# Substitutions in a nanobody designed against ribosomal protein L29

The target is 50S ribosomal protein L29 from Candidatus Sysuiplasma superficiale.

Target sequence: MLGSSDDRIERKIKRLNAIRAEYESDLADLKKRLKEDRISRERYERLSALTQIKIDRLVSKVKELRQKKERMG

Starting nanobody, numbered sequentially along the chain: QVQLQESGGGLVQAGGSLRLSCKASGITFSSLVMTWYRQAPGKERELVALITYDGETPTVDSVKGRFTISRDNVQNTVYLEMNNLKPEDTAVYYCNAGEENGLPDYWGQGTQVTVSS

All structures and binding effects described here were computed, and none was measured.

## E56Q

With E56Q in CDR2, predicted binding was unchanged, and the starting design remained the current lead. The binder's Glu56 had rested against target Ile53 and formed a salt bridge with target Arg57. Glutamine, similar in size but neutral, lost the bridge yet lay against both residues, suggesting that the charge was dispensable.

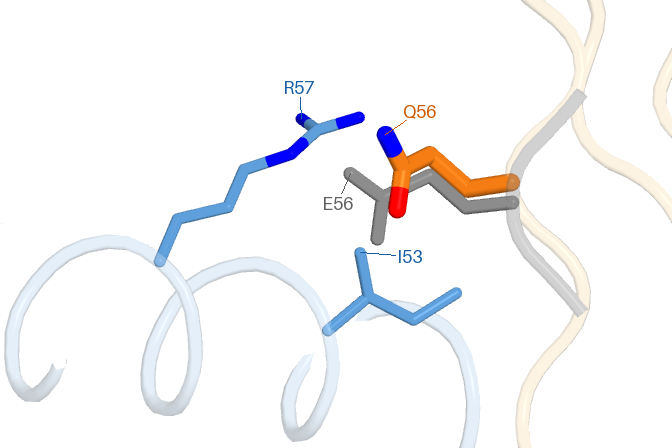
E56Q beside target Ile53 and Arg57, with the old side chain in gray, the new one in orange and target residues in blue. Here and below, any dashes link polar atoms that lie close in one sampled model; the discussion ignores those that don't recur across predictions.

## A97T

The CDR3 substitution A97T ranked worse and was dropped. Neither side chain made lasting contact with the target, but the binder's Gly98 and Glu99 lost their backbone hydrogen bonds to target Arg46, and its Leu103 left target Arg43. New contacts to these arginines, including a hydrogen bond from binder Tyr37 to Arg46, apparently did not compensate. The branched threonine may have shifted the loop from its base.

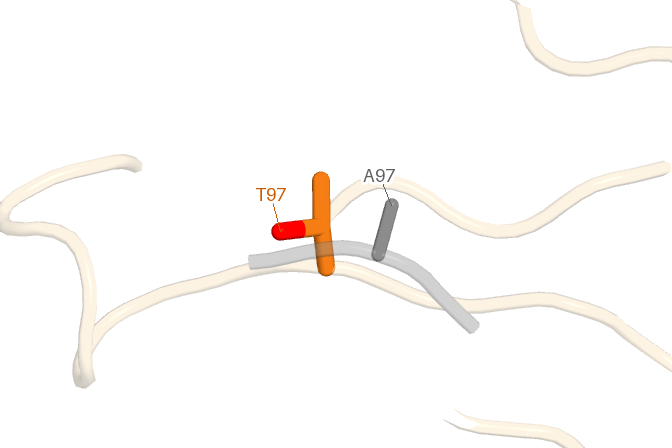
The A97T site, with no target residue near enough to be shown.

## T35P, G102E and L103Y

Combining T35P in CDR1 with G102E and L103Y in CDR3 reduced predicted binding, and none was kept. Pro35 sat more closely against target Arg46 than threonine had, and the Glu102 backbone hydrogen-bonded to target Arg43. Tyr103, however, only grazed Arg43, where leucine had packed. The backbone bonds from binder Gly98 and Glu99 to Arg46 also disappeared. No single substitution could be blamed.

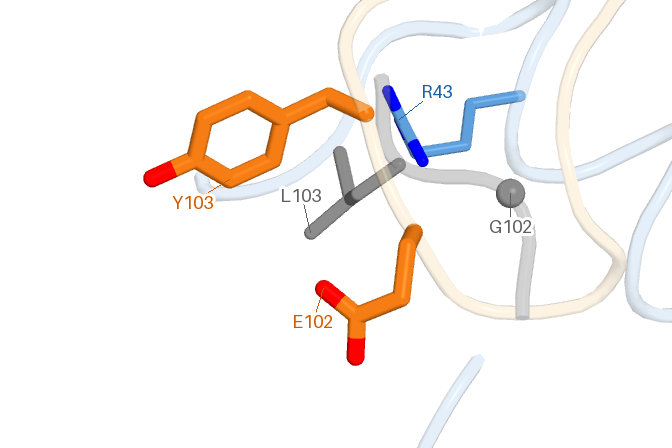
G102E and L103Y near target Arg43, with the old binder superimposed on the new pose.

## V33F and D105Y

The variant with V33F in CDR1 and D105Y in CDR3 ranked far worse and was discarded. It could not be placed reliably on the target, so its contacts were unknown. In the current lead, Val33 nestled against target Arg46 and Leu50, while Asp105 formed a salt bridge with target Arg43. Crowding by phenylalanine, loss of the negative charge, or both could have been responsible.

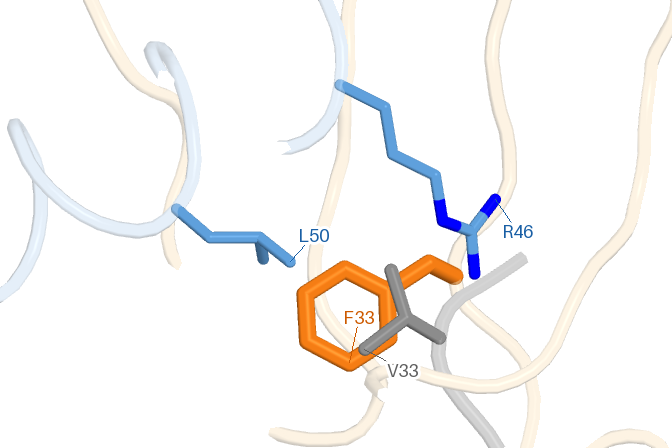
V33F with target Arg46 and Leu50.

## E56I, G98L and E99L

Predicted affinity was lower with E56I in CDR2 and G98L and E99L in CDR3, so the current lead stood. Ile56 stayed against target Ile53 but could not form a salt bridge with target Arg57. Leu98 packed against target Arg46, Leu99 made no persistent contact, and both positions lost their backbone bonds to that arginine.

Although binder Thr35 and Tyr37 gained contacts with Arg46, the binder's Leu47, Leu50 and Trp107 lost contacts with target Glu45, Leu50 and Glu42, respectively. The added hydrophobic bulk seemed to disturb the wider fit.

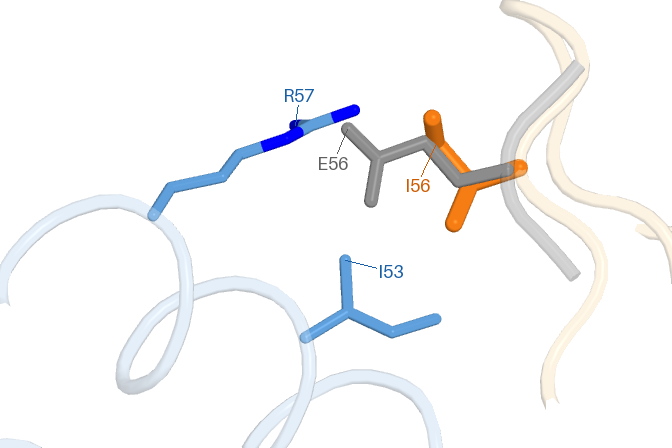
E56I next to target Ile53 and Arg57.

## V33A, E100F and D105S

A variant carrying V33A, E100F and D105S was expected to be a much weaker binder and was set aside. No dependable binding arrangement emerged. Alanine shortened the CDR1 side chain that had met target Arg46 and Leu50, while the CDR3 substitutions removed the acids paired with target Lys54 and Arg43. Reduced packing and poorer charge complementarity were both plausible causes.

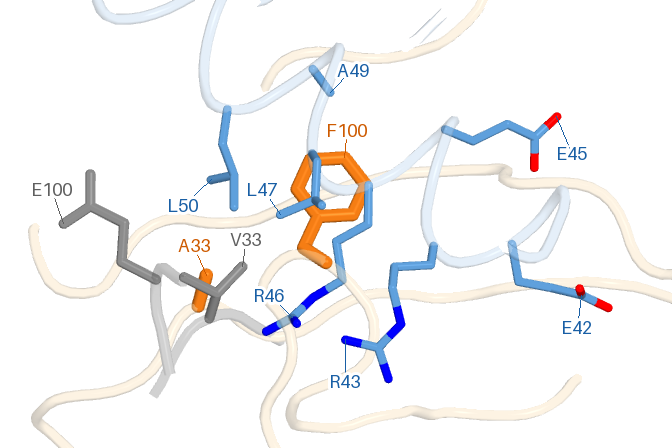
E100F and V33A overlaid on the earlier design's pose, near target residues including Arg43, Arg46, Leu47 and Leu50.

## E100D

E100D left predicted binding essentially unchanged and was not adopted. The shorter acid in CDR3 still formed a salt bridge with target Lys54. At target Arg46, a backbone bond from binder Gly98 gave way to a salt bridge from binder Asp105, apparently an even exchange.

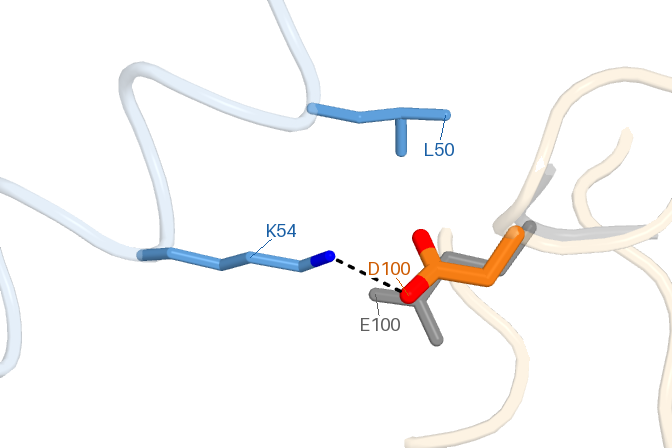
E100D near target Leu50 and Lys54.

## N96I and D105S

Together, the CDR3 substitutions N96I and D105S greatly reduced predicted binding, and neither was retained. The modelled placement was too uncertain to interpret. Asn96 had only skirted target Arg46, whereas Asp105 had paired with target Arg43. Loss of Asp105 had now recurred in sharply weakened predictions, implicating its charge, though always alongside other substitutions.

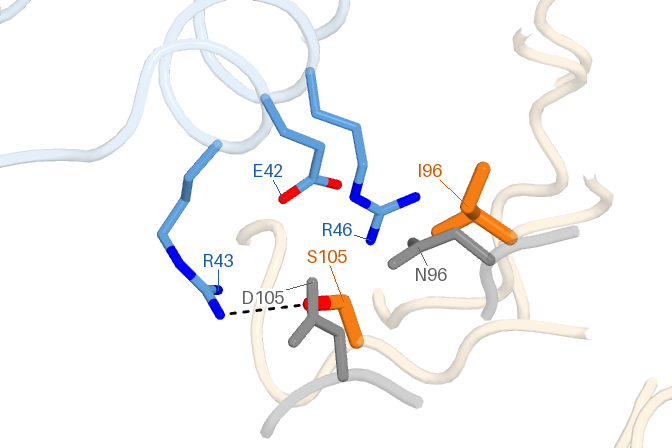
D105S and N96I near target Glu42, Arg43 and Arg46.

## Y53P

Y53P in CDR2 improved predicted binding, and the variant became the current lead. Neither tyrosine nor proline had a stable contact with the target. The differences gathered around target Arg46, which lost its backbone bond from binder Gly98 but gained one from binder Gly102, packing from binder Leu47 and a salt bridge from binder Asp105. Proline restricts backbone motion and may have settled CDR2 into a better-fitting shape, although the contacts did not reveal how.

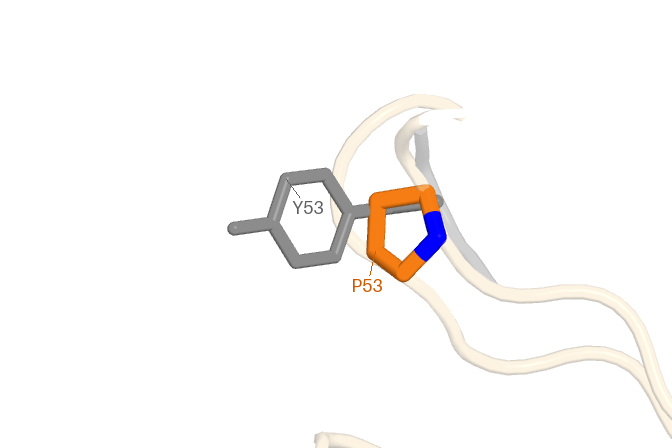
The Y53P site, which has no target residue close enough to draw.

## D54A, G98S and E100V

With D54A in CDR2 and G98S and E100V in CDR3, the variant ranked level with the current lead, which stayed in place. Ala54 gave up the salt bridge to target Arg57, and Val100, like the glutamate in this lead, only brushed target Leu50. Ser98 packed against and hydrogen-bonded to target Arg46. That arginine also gained hydrogen bonds from binder Tyr37 and Asn96 but lost contact with binder Leu47. Gains and losses may have cancelled.

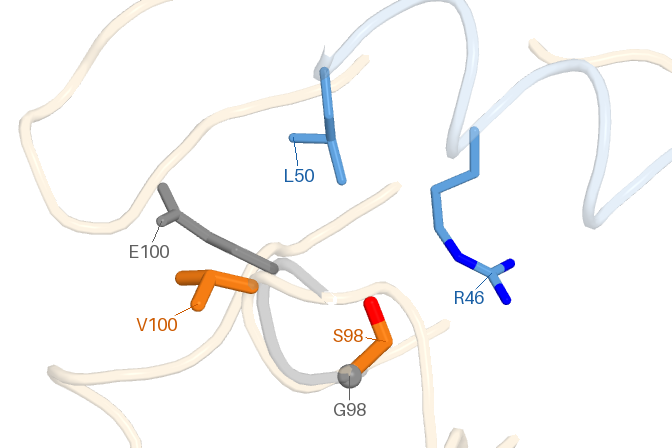
G98S and E100V beside target Arg46 and Leu50.

## V33W, T35Y and N96Q

Predicted binding was much weaker with V33W and T35Y in CDR1 and N96Q in CDR3, and the variant was abandoned. No trustworthy model of the complex resulted. Val33 had rested on target Leu50, while Thr35 and Asn96 lay just within reach of target Arg46. Every replacement was larger, so together they probably left too little room for the target helix.

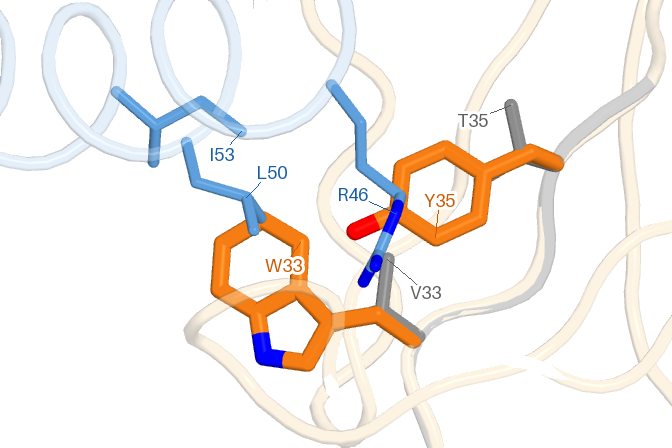
V33W and T35Y superimposed on the earlier design's pose, with target Arg46, Leu50 and Ile53.

## T52N and L103E

Pairing T52N in CDR2 with L103E in CDR3 made no appreciable difference to predicted affinity, and the current lead was retained. Asn52 lay as loosely against target Leu50 and Ile53 as threonine had. Glu103 took over leucine's packing against target Arg43 without forming a salt bridge. Small rearrangements elsewhere, including a new contact from binder Pro58 to target Ala49, brought no net gain.

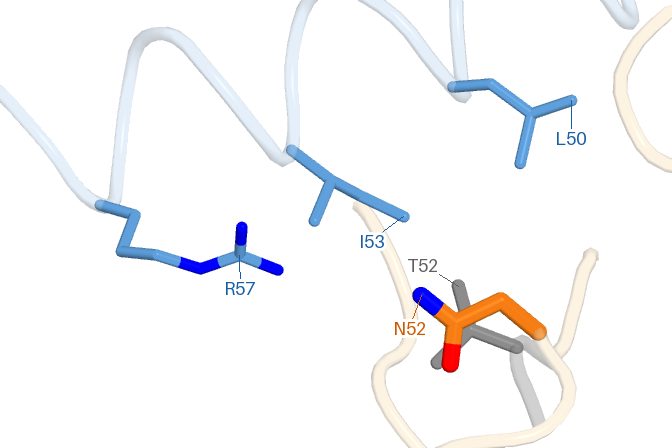
T52N near target Leu50, Ile53 and Arg57.

## S31E, P58Y and L103E

The combination of S31E in CDR1, P58Y in CDR2 and L103E in CDR3 ranked better, and all were carried into the current lead. Position 31 made no sustained target contact before or after. Where Pro58 had met only target Ile53, the broad ring of Tyr58 covered target Ala49, Gln52 and Ile53. Glu103 lay against target Arg43 and this time formed a salt bridge with it. The wider packing and added charge pair were both plausible contributors, but neither was isolated.

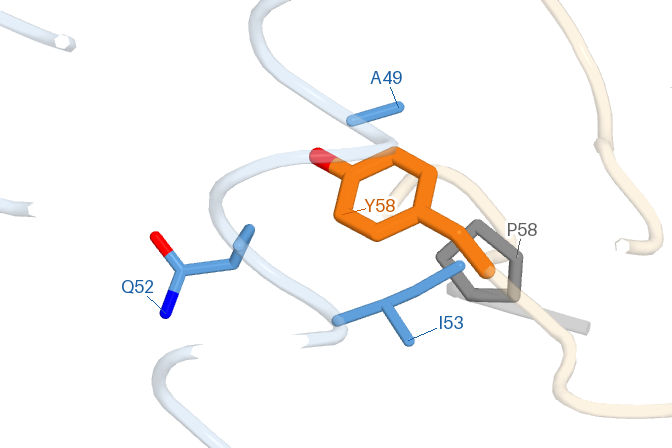
P58Y against target Ala49, Gln52 and Ile53.

## E103R

Reversing a CDR3 charge with E103R left predicted binding about the same, so glutamate stayed. Arg103 lost the packing and salt bridge with target Arg43, making only glancing contact with it and target Arg46. This tolerance suggested that the bridge contributed little, and pointed indirectly to Tyr58 as the likelier source of the preceding gain.

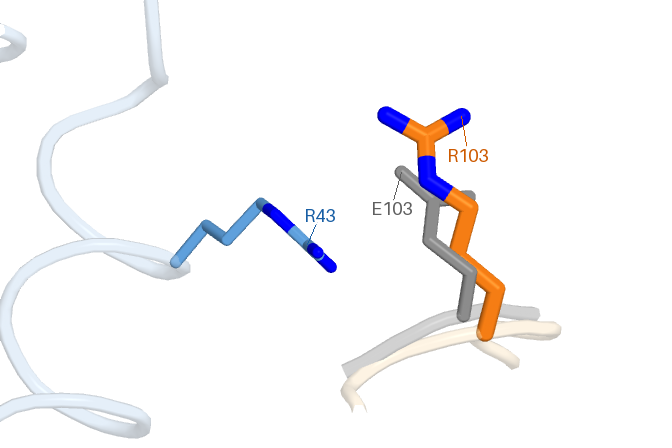
E103R beside target Arg43.

## L50K and N101V

The variant bearing L50K in CDR2 and N101V in CDR3 ranked far worse and was rejected. Its position on the target could not be predicted with confidence. The binder's Leu50 had packed against the target's Arg46 and Leu50, whereas Asn101 had been marginal to target Arg43 and Leu47. Lysine was the likelier culprit, since it would bring a positive charge into a nonpolar contact beside an arginine.

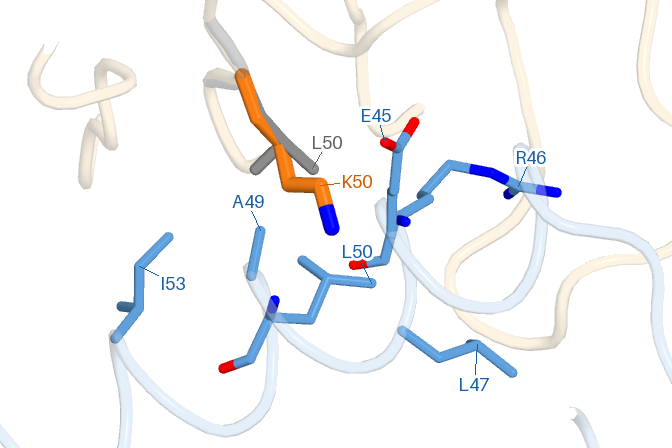
L50K overlaid on the earlier design's pose, among target residues including Arg46, Ala49, Leu50 and Ile53.

## T52N and E99Y

Predicted affinity was higher with T52N in CDR2 and E99Y in CDR3, and this variant became the current lead. Asn52 again only grazed target Leu50 and Ile53. Glu99 had lightly touched target Arg46, and Tyr99 made no consistent contact. Instead, binder Thr35 and Tyr37 closed against Arg46, with Tyr37 adding a hydrogen bond.

Because T52N had appeared in a neutral variant, an indirect effect of Tyr99 seemed more likely, though it was not tested alone. The Tyr37 bond had also occurred in worse-ranking variants, so it was not a sufficient explanation.

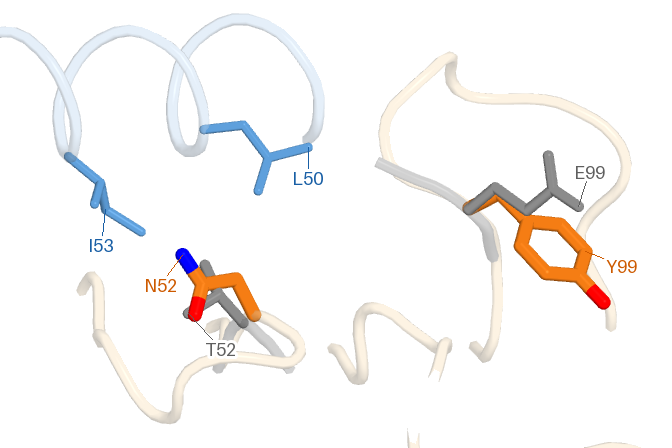
T52N and E99Y, with target Leu50 and Ile53.

## Y58K, E100V and D105E

Introducing Y58K in CDR2 with E100V and D105E in CDR3 gave weaker predicted binding, and the current lead was kept. Lys58 reached target Ala49 and Ile53 but not Gln52. Val100 remained peripheral, and Glu105 preserved the salt bridges to target Arg43 and Arg46. Binder Thr35 and Tyr37, however, lost their contacts with Arg46. Removing the aromatic ring may have mattered, as may a subtle displacement by the longer acid.

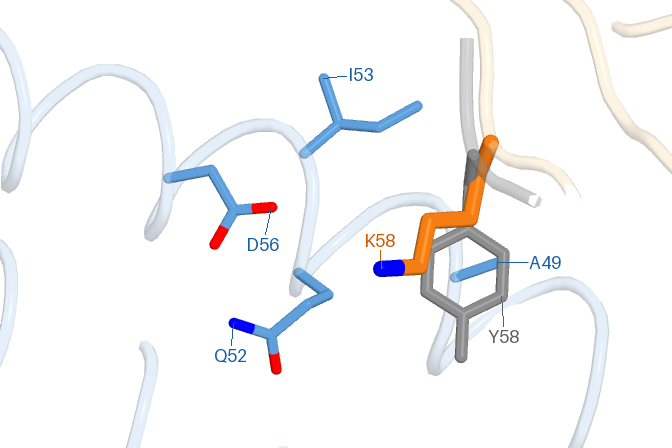
Y58K near target Ala49, Gln52, Ile53 and Asp56.

## L50Q

L50Q in CDR2 sharply reduced predicted binding and was not kept. Glutamine hydrogen-bonded to the backbone of target Arg46 and Leu50 and touched target Ala49, but lost leucine's packing against Arg46 and Leu50. Binder Thr35 and Tyr37 also disengaged from Arg46, although binder Tyr99 gained a backbone bond to it. This single substitution, consistent with the lysine variant, suggested that hydrogen bonds could not replace a snug hydrophobic contact here.

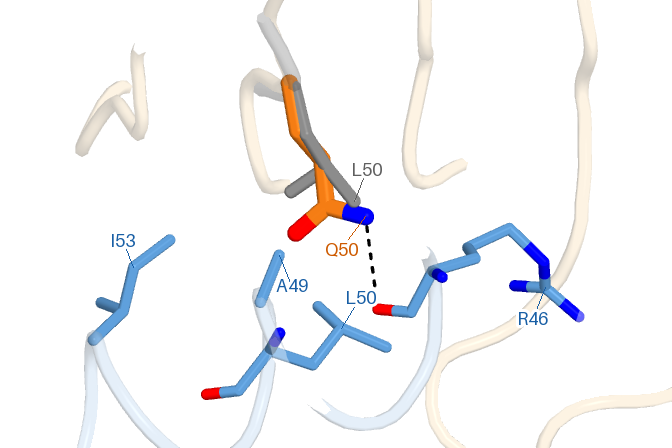
L50Q among target Arg46, Ala49, Leu50 and Ile53.

## The final design and the target's preferences

The best design overall carried S31E, T52N, Y53P, P58Y, E99Y and L103E. It ranked far better than the starting nanobody, and its interface was predicted with confidence.

Final sequence: QVQLQESGGGLVQAGGSLRLSCKASGITFSELVMTWYRQAPGKERELVALINPDGETYTVDSVKGRFTISRDNVQNTVYLEMNNLKPEDTAVYYCNAGYENGEPDYWGQGTQVTVSS

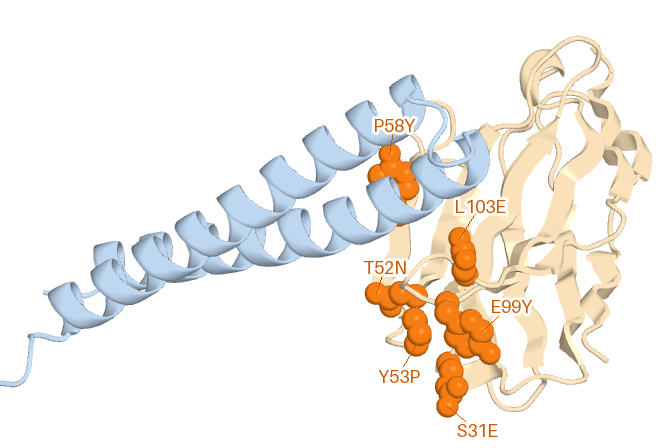
The whole final complex, with the target in pale blue, the binder in pale orange and side chains that differ from the start as orange spheres.

The predictions favored a close fit along the target's helical surface from Arg41 to Arg57, centered on Arg46. That arginine offered both an aliphatic stalk and a charged tip, and was surrounded by the binder's Thr35, Tyr37, Leu47, Leu50, Asn96 and Asp105. Beside it, target Leu50 was best met by aliphatic side chains, leucine at binder position 50 and valine at 33. A broad aromatic residue at binder position 58 appeared to suit target Ala49, Gln52 and Ile53.

Among the charges, the evidence most favored an acid at binder position 105, facing target Arg43 and Arg46. The salt bridges from binder Glu56 and Glu103 could each be given up with little predicted cost. The framework supplied further contacts that were never directly varied: binder Glu44 with target Arg41, binder Tyr37, Arg45 and Trp107 with target Glu42, and the backbone of binder Leu47 with target Glu45. Away from direct contact, proline at binder position 53 was favored, and probably tyrosine at 99.

The predictions argued most clearly against a polar residue at binder position 50, and also against threonine at 97. On the less certain evidence of combined substitutions, they disfavored resizing the binder's Val33, adding bulk at its positions 35 and 96, and removing the negative charge at 105.